# Mutating a nanobody against the flagellar protein FliS

The target was the flagellar protein FliS from Desulfofervidus auxilii: MLKVYRNVQIETADRLQIVILLYEGAIEFIKKAQDCIKNKDIPAKNLYVSKAQDIILTLNDTLNMKAGGEIAQNLRRLYLFMNRYLLECSFQNNEKKLERLIKMLKRLKEAWVAIRKPKLSPSA

The starting nanobody, numbered sequentially along its chain, was: EVQLVESGGGLVQTGDSLRLSCAASGSIPFPLGMAWFRQAPGKQRELVARVFFNGTTNYADFAKVRFTISRDTAKQTVYLQMSSLRPEDTAVYYCAVITVEEDYWGQGTQVTVSS

The predicted pose of the binder on its target:
């Protein structure tokens, strides 16, 4: 009984809110990495890139491949691309290219926000 | 290259129905959904309805009762069924494909509703 209720709650309200918060965190860390590149603070840049990568890996690990079908497969491919792209931008110390990644994450976040049903919104 | 072709617009009378269609072609990287927007003379472009990749739909308040968005995933086609049309629905209707990086837009189709 409790396991069934918990699984439904996790797949509907709490999971969507967690995903949105993860996108916000990744965007924040990438923006901090951009600032570090501009200030030529390479150790701090590497730290923030690592934190953003951990978030994208967490997003990838939380995909429900059993229930998600083609959408989950597409998101997994996208998260793998984002990690590779983030590493490439970090090696190049190219803060302008990081803006592409921020834009992609913002657009994904907005899609998840739009999909979340208002009357079942997760409690803060 | 992504190409969008709208059809189904025209001149109709108050109370009539119309069905708009929009076919997308080309390779669409990481699509998030498809949408209909409209722009009346002298006004800003506004969302009418959208359908996300998971089938979830989202409607503007003016469209919730009278309009229905649907899609045929096999054909990469989105439809807008408009019912009980009114003169204030007169606008150019634009189809869009929403992706993770940018939106792709059609040229628009004119809908004119006479009194």
């Amino acid at each position: 009984m409790l396991k069934v209720y918990r699984n439904v709650q996790i797949e509907t309200a709490d999971r969507l809110q967690i995903v949105i918060l993860l996108y916000e965190g990744a965007i924040e860390f990438i923006k901090k990495a951009q600032d570090c590149i501009k200030n030529k603070d390479i150790p701090a840049k590497n730290l923030y890139v690592s934190k953003a990568q951990d978030i994208i890996l967490t997003l990838n690990d939380t995909l429900n491949m059993k229930a998600g079908g083609e959408i989950a497969q597409n998101l997994r491919r996208l998260y793998l691309f984002m990690n590779r792209y983030l590493l490439e931008c970090s090696f190049q110390n190219n803060e302008k290219k990081l803006e592409r990644l921020i834009k992609m994450l913002k657009r994904l976040k907005e899609a998840w926000v739009a999909i979340r049903k208002p009357k079942l919104s997760p409690s803060a | 290259e992504v190409q969008l072709v709208e059809s189904g617009g025209g001149l109709v009378q108050t109370g009539d129905s119309l069905r708009l269609s929009c076919a997308a072609s080309g390779s669409i990287p990481f699509p998030l959904g498809m949408a209909w927007f409209r722009q009346a003379p002298g006004k800003q472009r506004e969302l009418v309805a959208r359908v996300f990749f998971n089938g979830t739909t989202n409607y503007a308040d003016f469209a919730k009762v009278r309009f229905t968005i649907s899609r045929d995933t096999a054909k990469q086609t989105v439809y807008l069924q408009m019912s009980s049309l009114r003169p204030e629905d007169t606008a150019v209707y634009y189809c869009a494909v929403i992706t993770v990086e940018e939106d792709y837009w059609g040229q628009g189709t004119q809908v004119t509703v006479s009194s």

All structures and binding changes here came from computer prediction, and none was measured.

## Trial 1: Phe52 to Arg

With Phe52 to Arg in CDR2, the binder was predicted to hold the target far more loosely. The phenylalanine had rested against target Ala111, Ala114 and Ile115, and the mutant had no reliable pose. That nonpolar helix surface probably offered nothing to compensate for covering a charge.

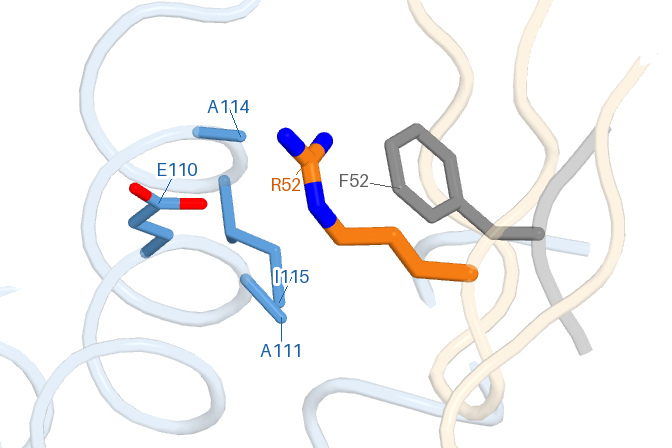
Binder Phe52 to Arg near target Glu110, Ala111, Ala114 and Ile115, with the old side chain gray, the new one orange and target residues blue. Each close-up shows one of several predicted models, with close polar atoms joined by dashes; the discussion ignores those that don't recur across predictions.

## Trial 2: Arg50 to Lys

Once Arg50 to Lys was introduced, predicted binding loosened. This CDR2 arginine had only grazed target Ala114, and the lysine variant could not be placed with confidence. The charge was unchanged, and so faint a contact did not explain the loss.

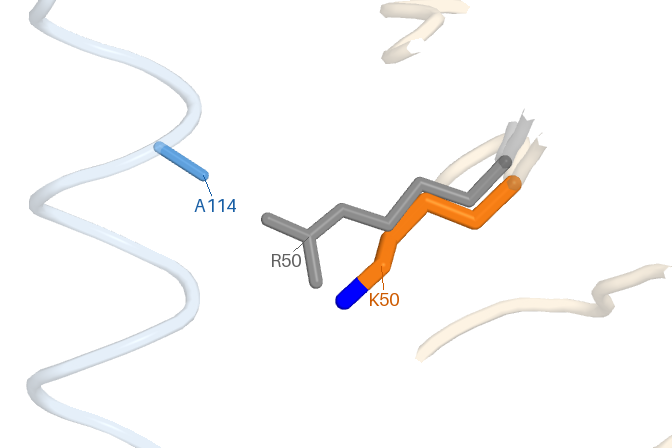
Binder Arg50 to Lys beside target Ala114.

## Trial 3: Thr56 to Phe

Adding Thr56 to Phe made modelled binding much weaker. The small CDR2 threonine had sat against target Ile115, whereas the mutant's position was uncertain. Phenylalanine generally pairs well with isoleucine, so the trouble may have been too little room for a ring.

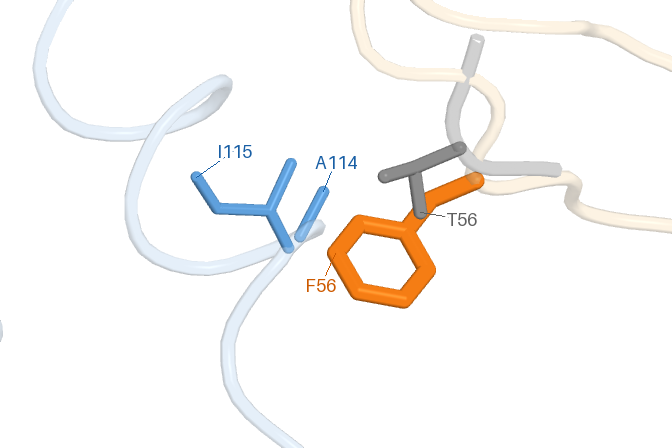
Binder Thr56 to Phe near target Ala114 and Ile115.

## Trial 4: Phe53 to Lys

The binder with Phe53 to Lys was expected to bind far less avidly than the parent, the best design so far. The CDR2 ring had bridged target Ile71 and Ile115, on separate helices. No convincing pose emerged with lysine, whose charged tip presumably suited that greasy site poorly.

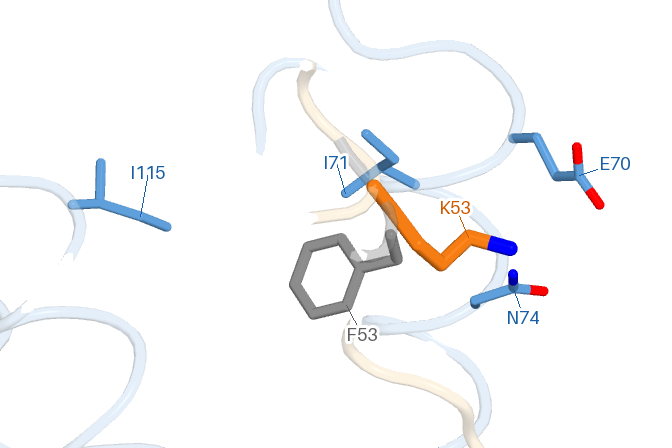
Binder Phe53 to Lys near target Glu70, Ile71, Asn74 and Ile115.

## Trial 5: Asn54 to Arg

The Asn54 to Arg variant's predicted affinity fell sharply. Asn54, also in CDR2, had leaned on target Ile115, and its replacement left the complex poorly defined. A long, charged side chain was probably a bad substitute for a compact, neutral one beside that isoleucine.

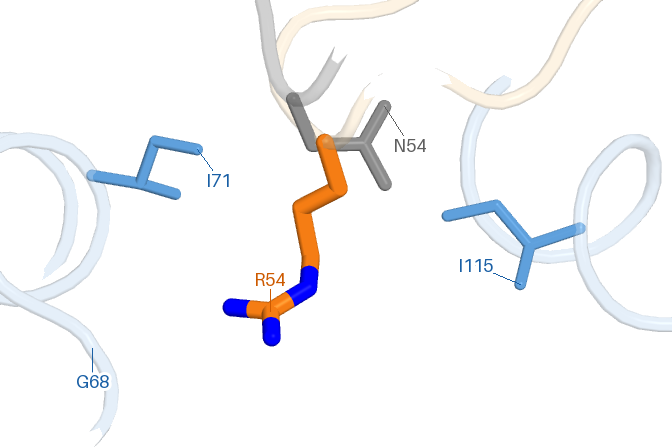
Binder Asn54 to Arg near target Gly68, Ile71 and Ile115.

## Trial 6: Asn58 to Asp

As for Asn58 to Asp, the model had it binding far more tightly. The CDR2 asparagine had made no consistent contact, while the aspartate just brushed target Lys119, in a loop past the last helix. Attraction between opposite charges was a plausible contributor, although no salt bridge appeared and the light contact hardly accounted for the size of the gain. This variant became the parent.

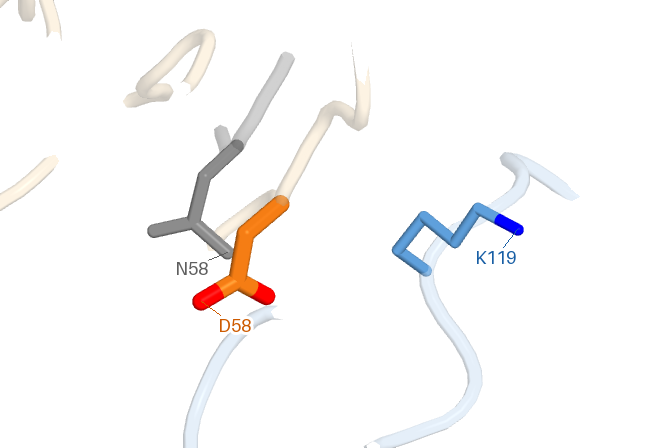
Binder Asn58 to Asp beside target Lys119.

## Trial 7: Pro29 to Phe

Once Pro29 to Phe was in place, the binder was predicted to grip more tightly. The CDR1 proline had not engaged the target steadily, but the new ring settled against target Leu78, Phe81 and Met104. Covering this hydrophobic patch likely drove the gain. Target Leu108 also changed partners, from binder Val100 to binder Phe53. The mutation was carried forward.

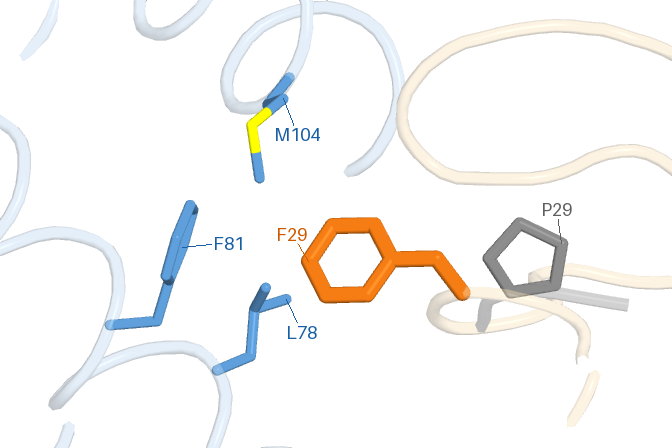
Binder Pro29 to Phe with target Leu78, Phe81 and Met104.

## Trial 8: Phe30 to Lys, Thr99 to Asp, Val100 to Gln

Adding Phe30 to Lys, Thr99 to Asp and Val100 to Gln weakened computed binding greatly. In the parent, CDR1's Phe30 lay against target Asn74, Leu75 and Leu78. In CDR3, Val100 touched target Met104, and both it and Thr99 made backbone hydrogen bonds to target Arg107. The mutant had no trustworthy pose. Putting polar groups on hydrophobic surface may have hurt, but no one mutation could be blamed.

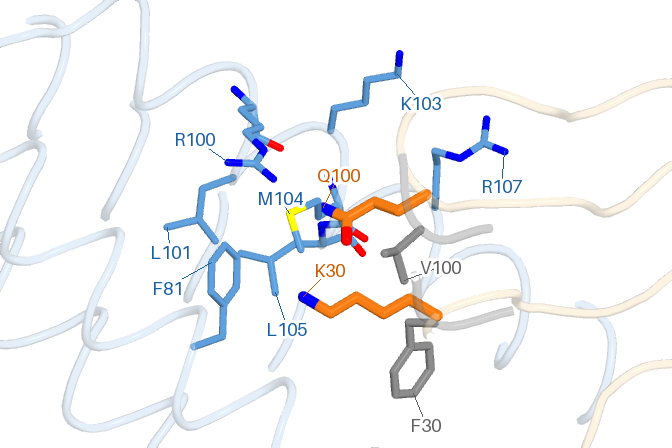
Binder Val100 to Gln and Phe30 to Lys, laid onto the parent's pose, with target residues including Phe81, Met104 and Arg107.

## Trial 9: Phe52 to Pro, Thr57 to Ile, Val100 to Ala

The binder with Phe52 to Pro, Thr57 to Ile and Val100 to Ala was modelled as far less avid than the parent. Phe52 had covered target Ala114 and Ile115, Thr57 had skimmed target Lys119, and Val100 had met target Met104 and Arg107. The variant did not dock convincingly. Shrinking the hydrophobic side chains could have cost packing, and proline could have distorted CDR2, but these effects were not separable.

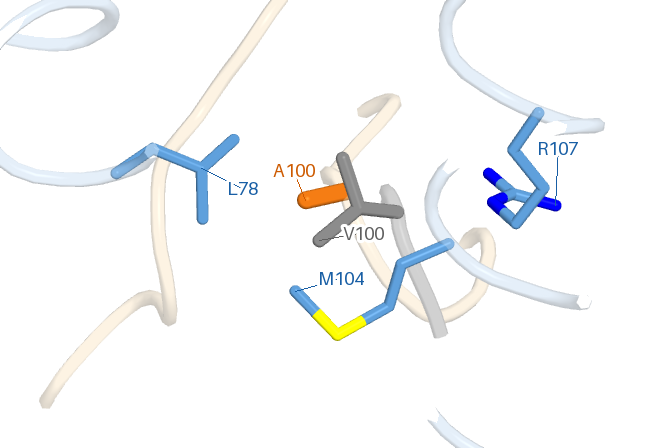
Binder Val100 to Ala near target Leu78, Met104 and Arg107.

## Trial 10: Thr99 to Tyr

The Thr99 to Tyr variant's computed affinity dropped steeply. The backbone hydrogen bond to target Arg107 survived, but contacts changed elsewhere. Binder Phe29 left target Phe81 and Met104 and picked up target Arg77, while binder Phe53 lost target Leu108. The bulky tyrosine seemed to disturb how the other loops were seated.

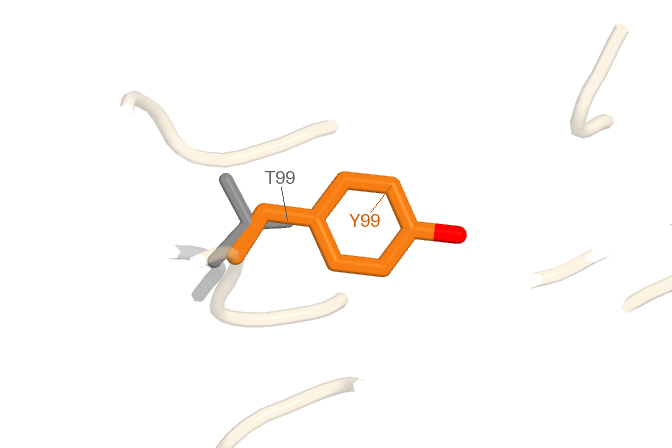
Binder Thr99 to Tyr, with no target residue close enough to be drawn.

## Trial 11: Pro31 to Ile, Gly33 to Ala, Ile98 to Phe

Regarding Pro31 to Ile, Gly33 to Ala and Ile98 to Phe, the prediction was tighter binding. Neither CDR1 position, 31 or 33, held a steady contact before or after, and CDR3 position 98 still only grazed target Arg107. However, binder Glu102 gained a salt bridge with target Lys103 and a backbone hydrogen bond to target Arg107. The mutations may have helped indirectly by adjusting loop shape, though none could be credited alone. All three went into the new parent.

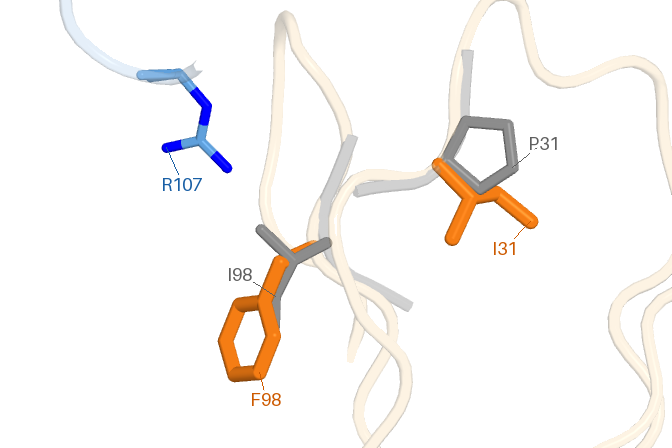
Binder Ile98 to Phe and Pro31 to Ile, with target Arg107.

## Trial 12: Leu32 to Phe, Val100 to Trp, Glu101 to Ile

Once Leu32 to Phe, Val100 to Trp and Glu101 to Ile were combined, predicted binding became far looser, with no dependable pose. CDR1's Leu32 had nestled against target Arg107, Leu108 and Ala111, and Val100 against target Met104. Glu101 had also touched Met104, while forming a salt bridge with target Arg100 and a backbone hydrogen bond to target Lys103. Crowding by the larger rings, removal of the charge, or both could have been responsible.

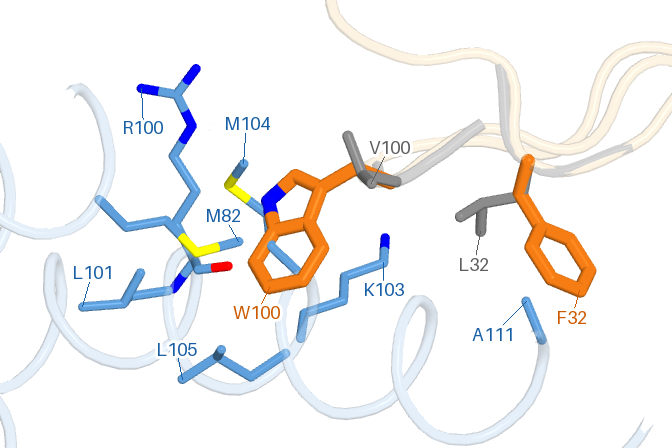
Binder Val100 to Trp and Leu32 to Phe, laid onto the parent's pose, with target residues including Arg100, Lys103, Met104 and Ala111.

## Trial 13: Phe53 to Tyr

Adding Phe53 to Tyr was predicted to make binding much weaker. Phenylalanine had occupied a site formed by target Ile71, Leu108, Trp112 and Ile115. Tyrosine kept Ile71 and Trp112, reached target Leu75 and hydrogen-bonded to Trp112, but lost Leu108 and Ile115. Binder Val100 picked up Leu108 instead. The hydroxyl apparently shifted the ring, and its hydrogen bond did not repay the lost fit.

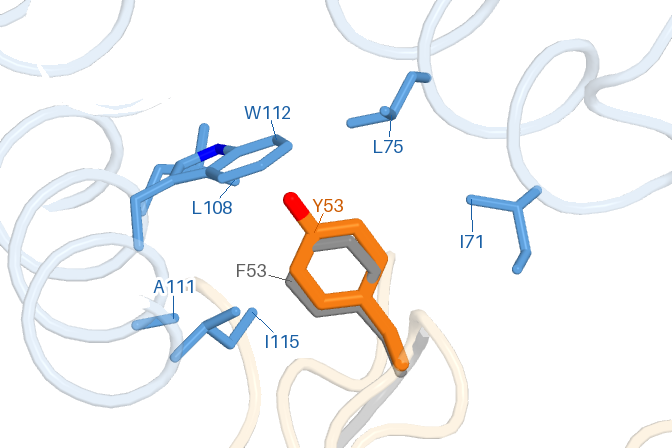
Binder Phe53 to Tyr among target Ile71, Leu75, Leu108, Trp112 and Ile115.

## Trial 14: Phe53 to Ile

The binder with Phe53 to Ile was expected to bind less avidly than the parent. Isoleucine retained only target Ile71, and target Leu108 again passed to binder Val100. The penalty was milder than with lysine or tyrosine, suggesting that the site disliked polar groups and also needed the full reach of a ring.

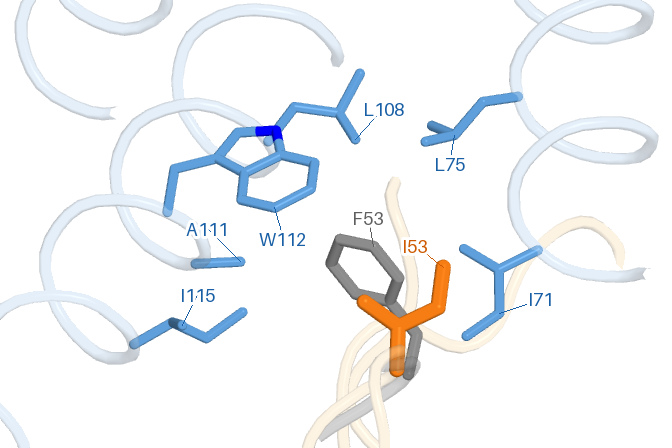
Binder Phe53 to Ile among target Ile71, Leu75, Leu108, Trp112 and Ile115.

## Trial 15: Phe29 to Tyr, Phe53 to Tyr, Glu101 to Tyr

With Phe29 to Tyr, Phe53 to Tyr and Glu101 to Tyr, modelled affinity decreased markedly, and the pose was unresolved. The mutations added hydroxyls to the rings at the target's Leu78/Phe81/Met104 patch and Ile71/Trp112 site, and removed the charge that paired with target Arg100. Tyr53 had been costly by itself, so this trial said little about the other two.

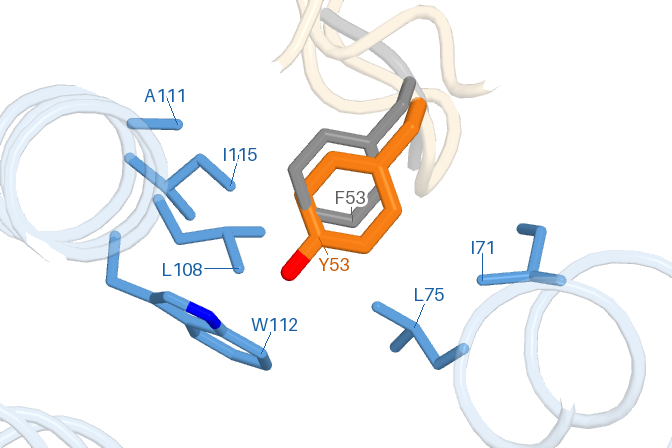
Binder Phe53 to Tyr near target Ile71, Leu108, Trp112 and Ile115.

## Trial 16: Leu32 to Trp

For Leu32 to Trp, the forecast was far looser binding. Tryptophan stayed on target Arg107, hydrogen-bonded to its backbone and reached target Glu110, but gave up the leucine's contacts with target Leu108 and Ala111.

The surrounding interface rearranged too. Binder Phe30 gained target Leu108, binder Phe52 gained target Ala111, and binder Arg50 formed a salt bridge with target Glu110. Meanwhile, binder Phe29 lost target Met104, and both Phe52 and Phe53 came off target Ile115. The oversized ring probably pushed the binder into a poorer fit despite the new bonds.

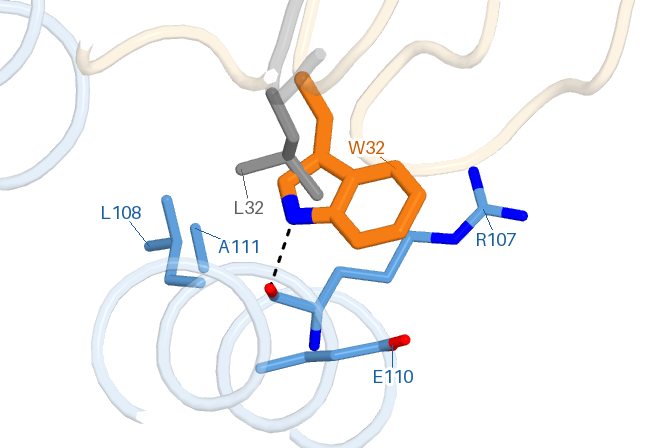
Binder Leu32 to Trp with target Arg107, Leu108, Glu110 and Ala111.

## Trial 17: Leu32 to Glu, Phe98 to Ile, Asp103 to Asn

Once Leu32 to Glu, Phe98 to Ile and Asp103 to Asn were made, computed binding was much looser. Glu32 kept the leucine's neighbors, which put a charge beside target Leu108 and Ala111, and position 98 still skimmed target Arg107. At binder position 103, the salt bridge to Arg107 became a hydrogen bond. Binder Glu101 also lost its backbone hydrogen bond to target Lys103, and binder Glu102 its salt bridge there. A weakened CDR3 charge network likely contributed, but the mutations' shares were unclear.

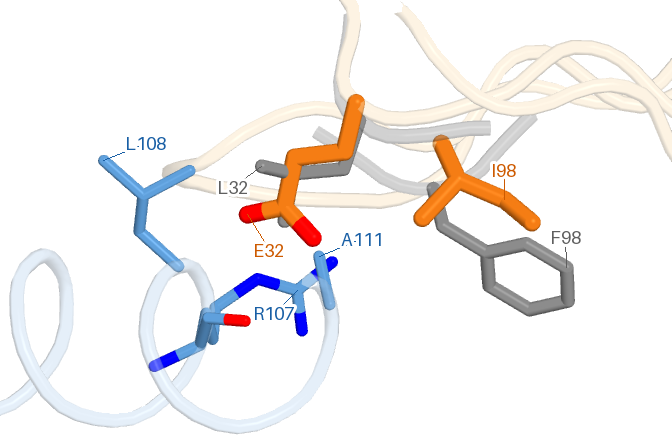
Binder Leu32 to Glu and Phe98 to Ile near target Arg107, Leu108 and Ala111.

## Trial 18: Phe30 to Ala

Adding Phe30 to Ala weakened predicted binding. The ring had spread across target Asn74, Leu75 and Leu78, whereas alanine only just reached Leu78. Losing that coverage was the likely cost, and the parent was retained.

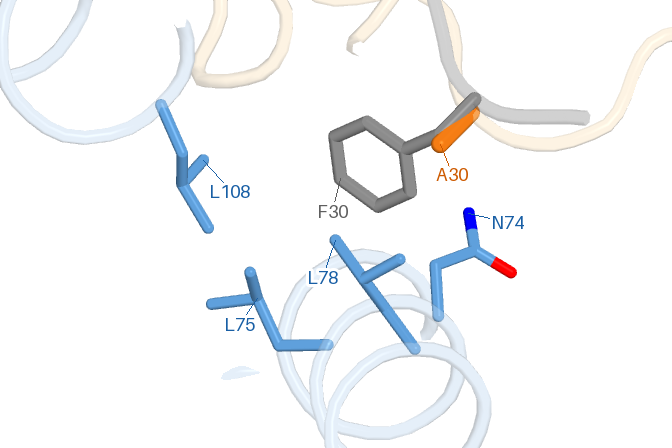
Binder Phe30 to Ala near target Asn74, Leu75, Leu78 and Leu108.

## The final design and what FliS wanted

The best design was the trial 11 variant, carrying Pro29 to Phe, Pro31 to Ile, Gly33 to Ala, Asn58 to Asp and Ile98 to Phe. It had a confidently modelled interface and was predicted to bind far better than the starting nanobody.

Its sequence was: EVQLVESGGGLVQTGDSLRLSCAASGSIFFILAMAWFRQAPGKQRELVARVFFNGTTDYADFAKVRFTISRDTAKQTVYLQMSSLRPEDTAVYYCAVFTVEEDYWGQGTQVTVSS

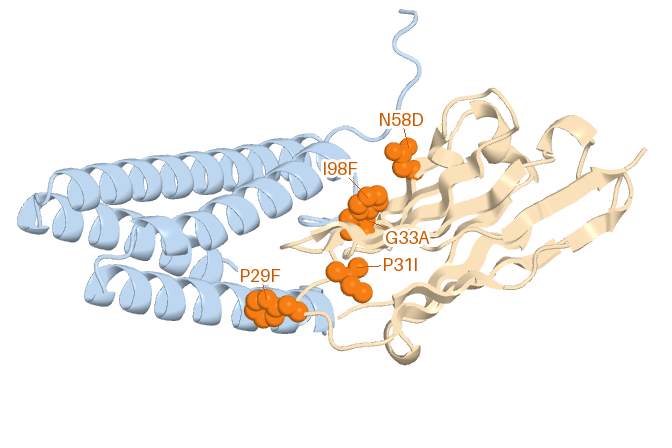
The final complex, with the target pale blue, the binder pale orange and side chains differing from the start shown as orange spheres.

The predictions favored closely fitted hydrophobic side chains across the target's helices. That meant binder Phe29 on target Leu78, Phe81 and Met104, binder Phe30 on target Asn74, Leu75 and Leu78, and binder Phe53 among target Ile71, Leu108, Trp112 and Ile115. Binder Leu32 suited target Arg107, Leu108 and Ala111, while binder Phe52 and the compact Asn54 and Thr56 gathered around target Ile115.

They also favored acidic residues facing the target's basic ones. Binder Glu101, Glu102 and Asp103 paired with target Arg100, Lys103 and Arg107, respectively, although none was tested alone. Binder Thr99 and Val100 added backbone hydrogen bonds to Arg107, and binder Asp58 was preferred near target Lys119.

The changes to avoid, according to the models, were positive charges at binder positions 52 to 54, lysine in place of Arg50, large rings at 32, 56 or 99, smaller side chains at 30 or 53, and a hydroxyl on the ring at 53.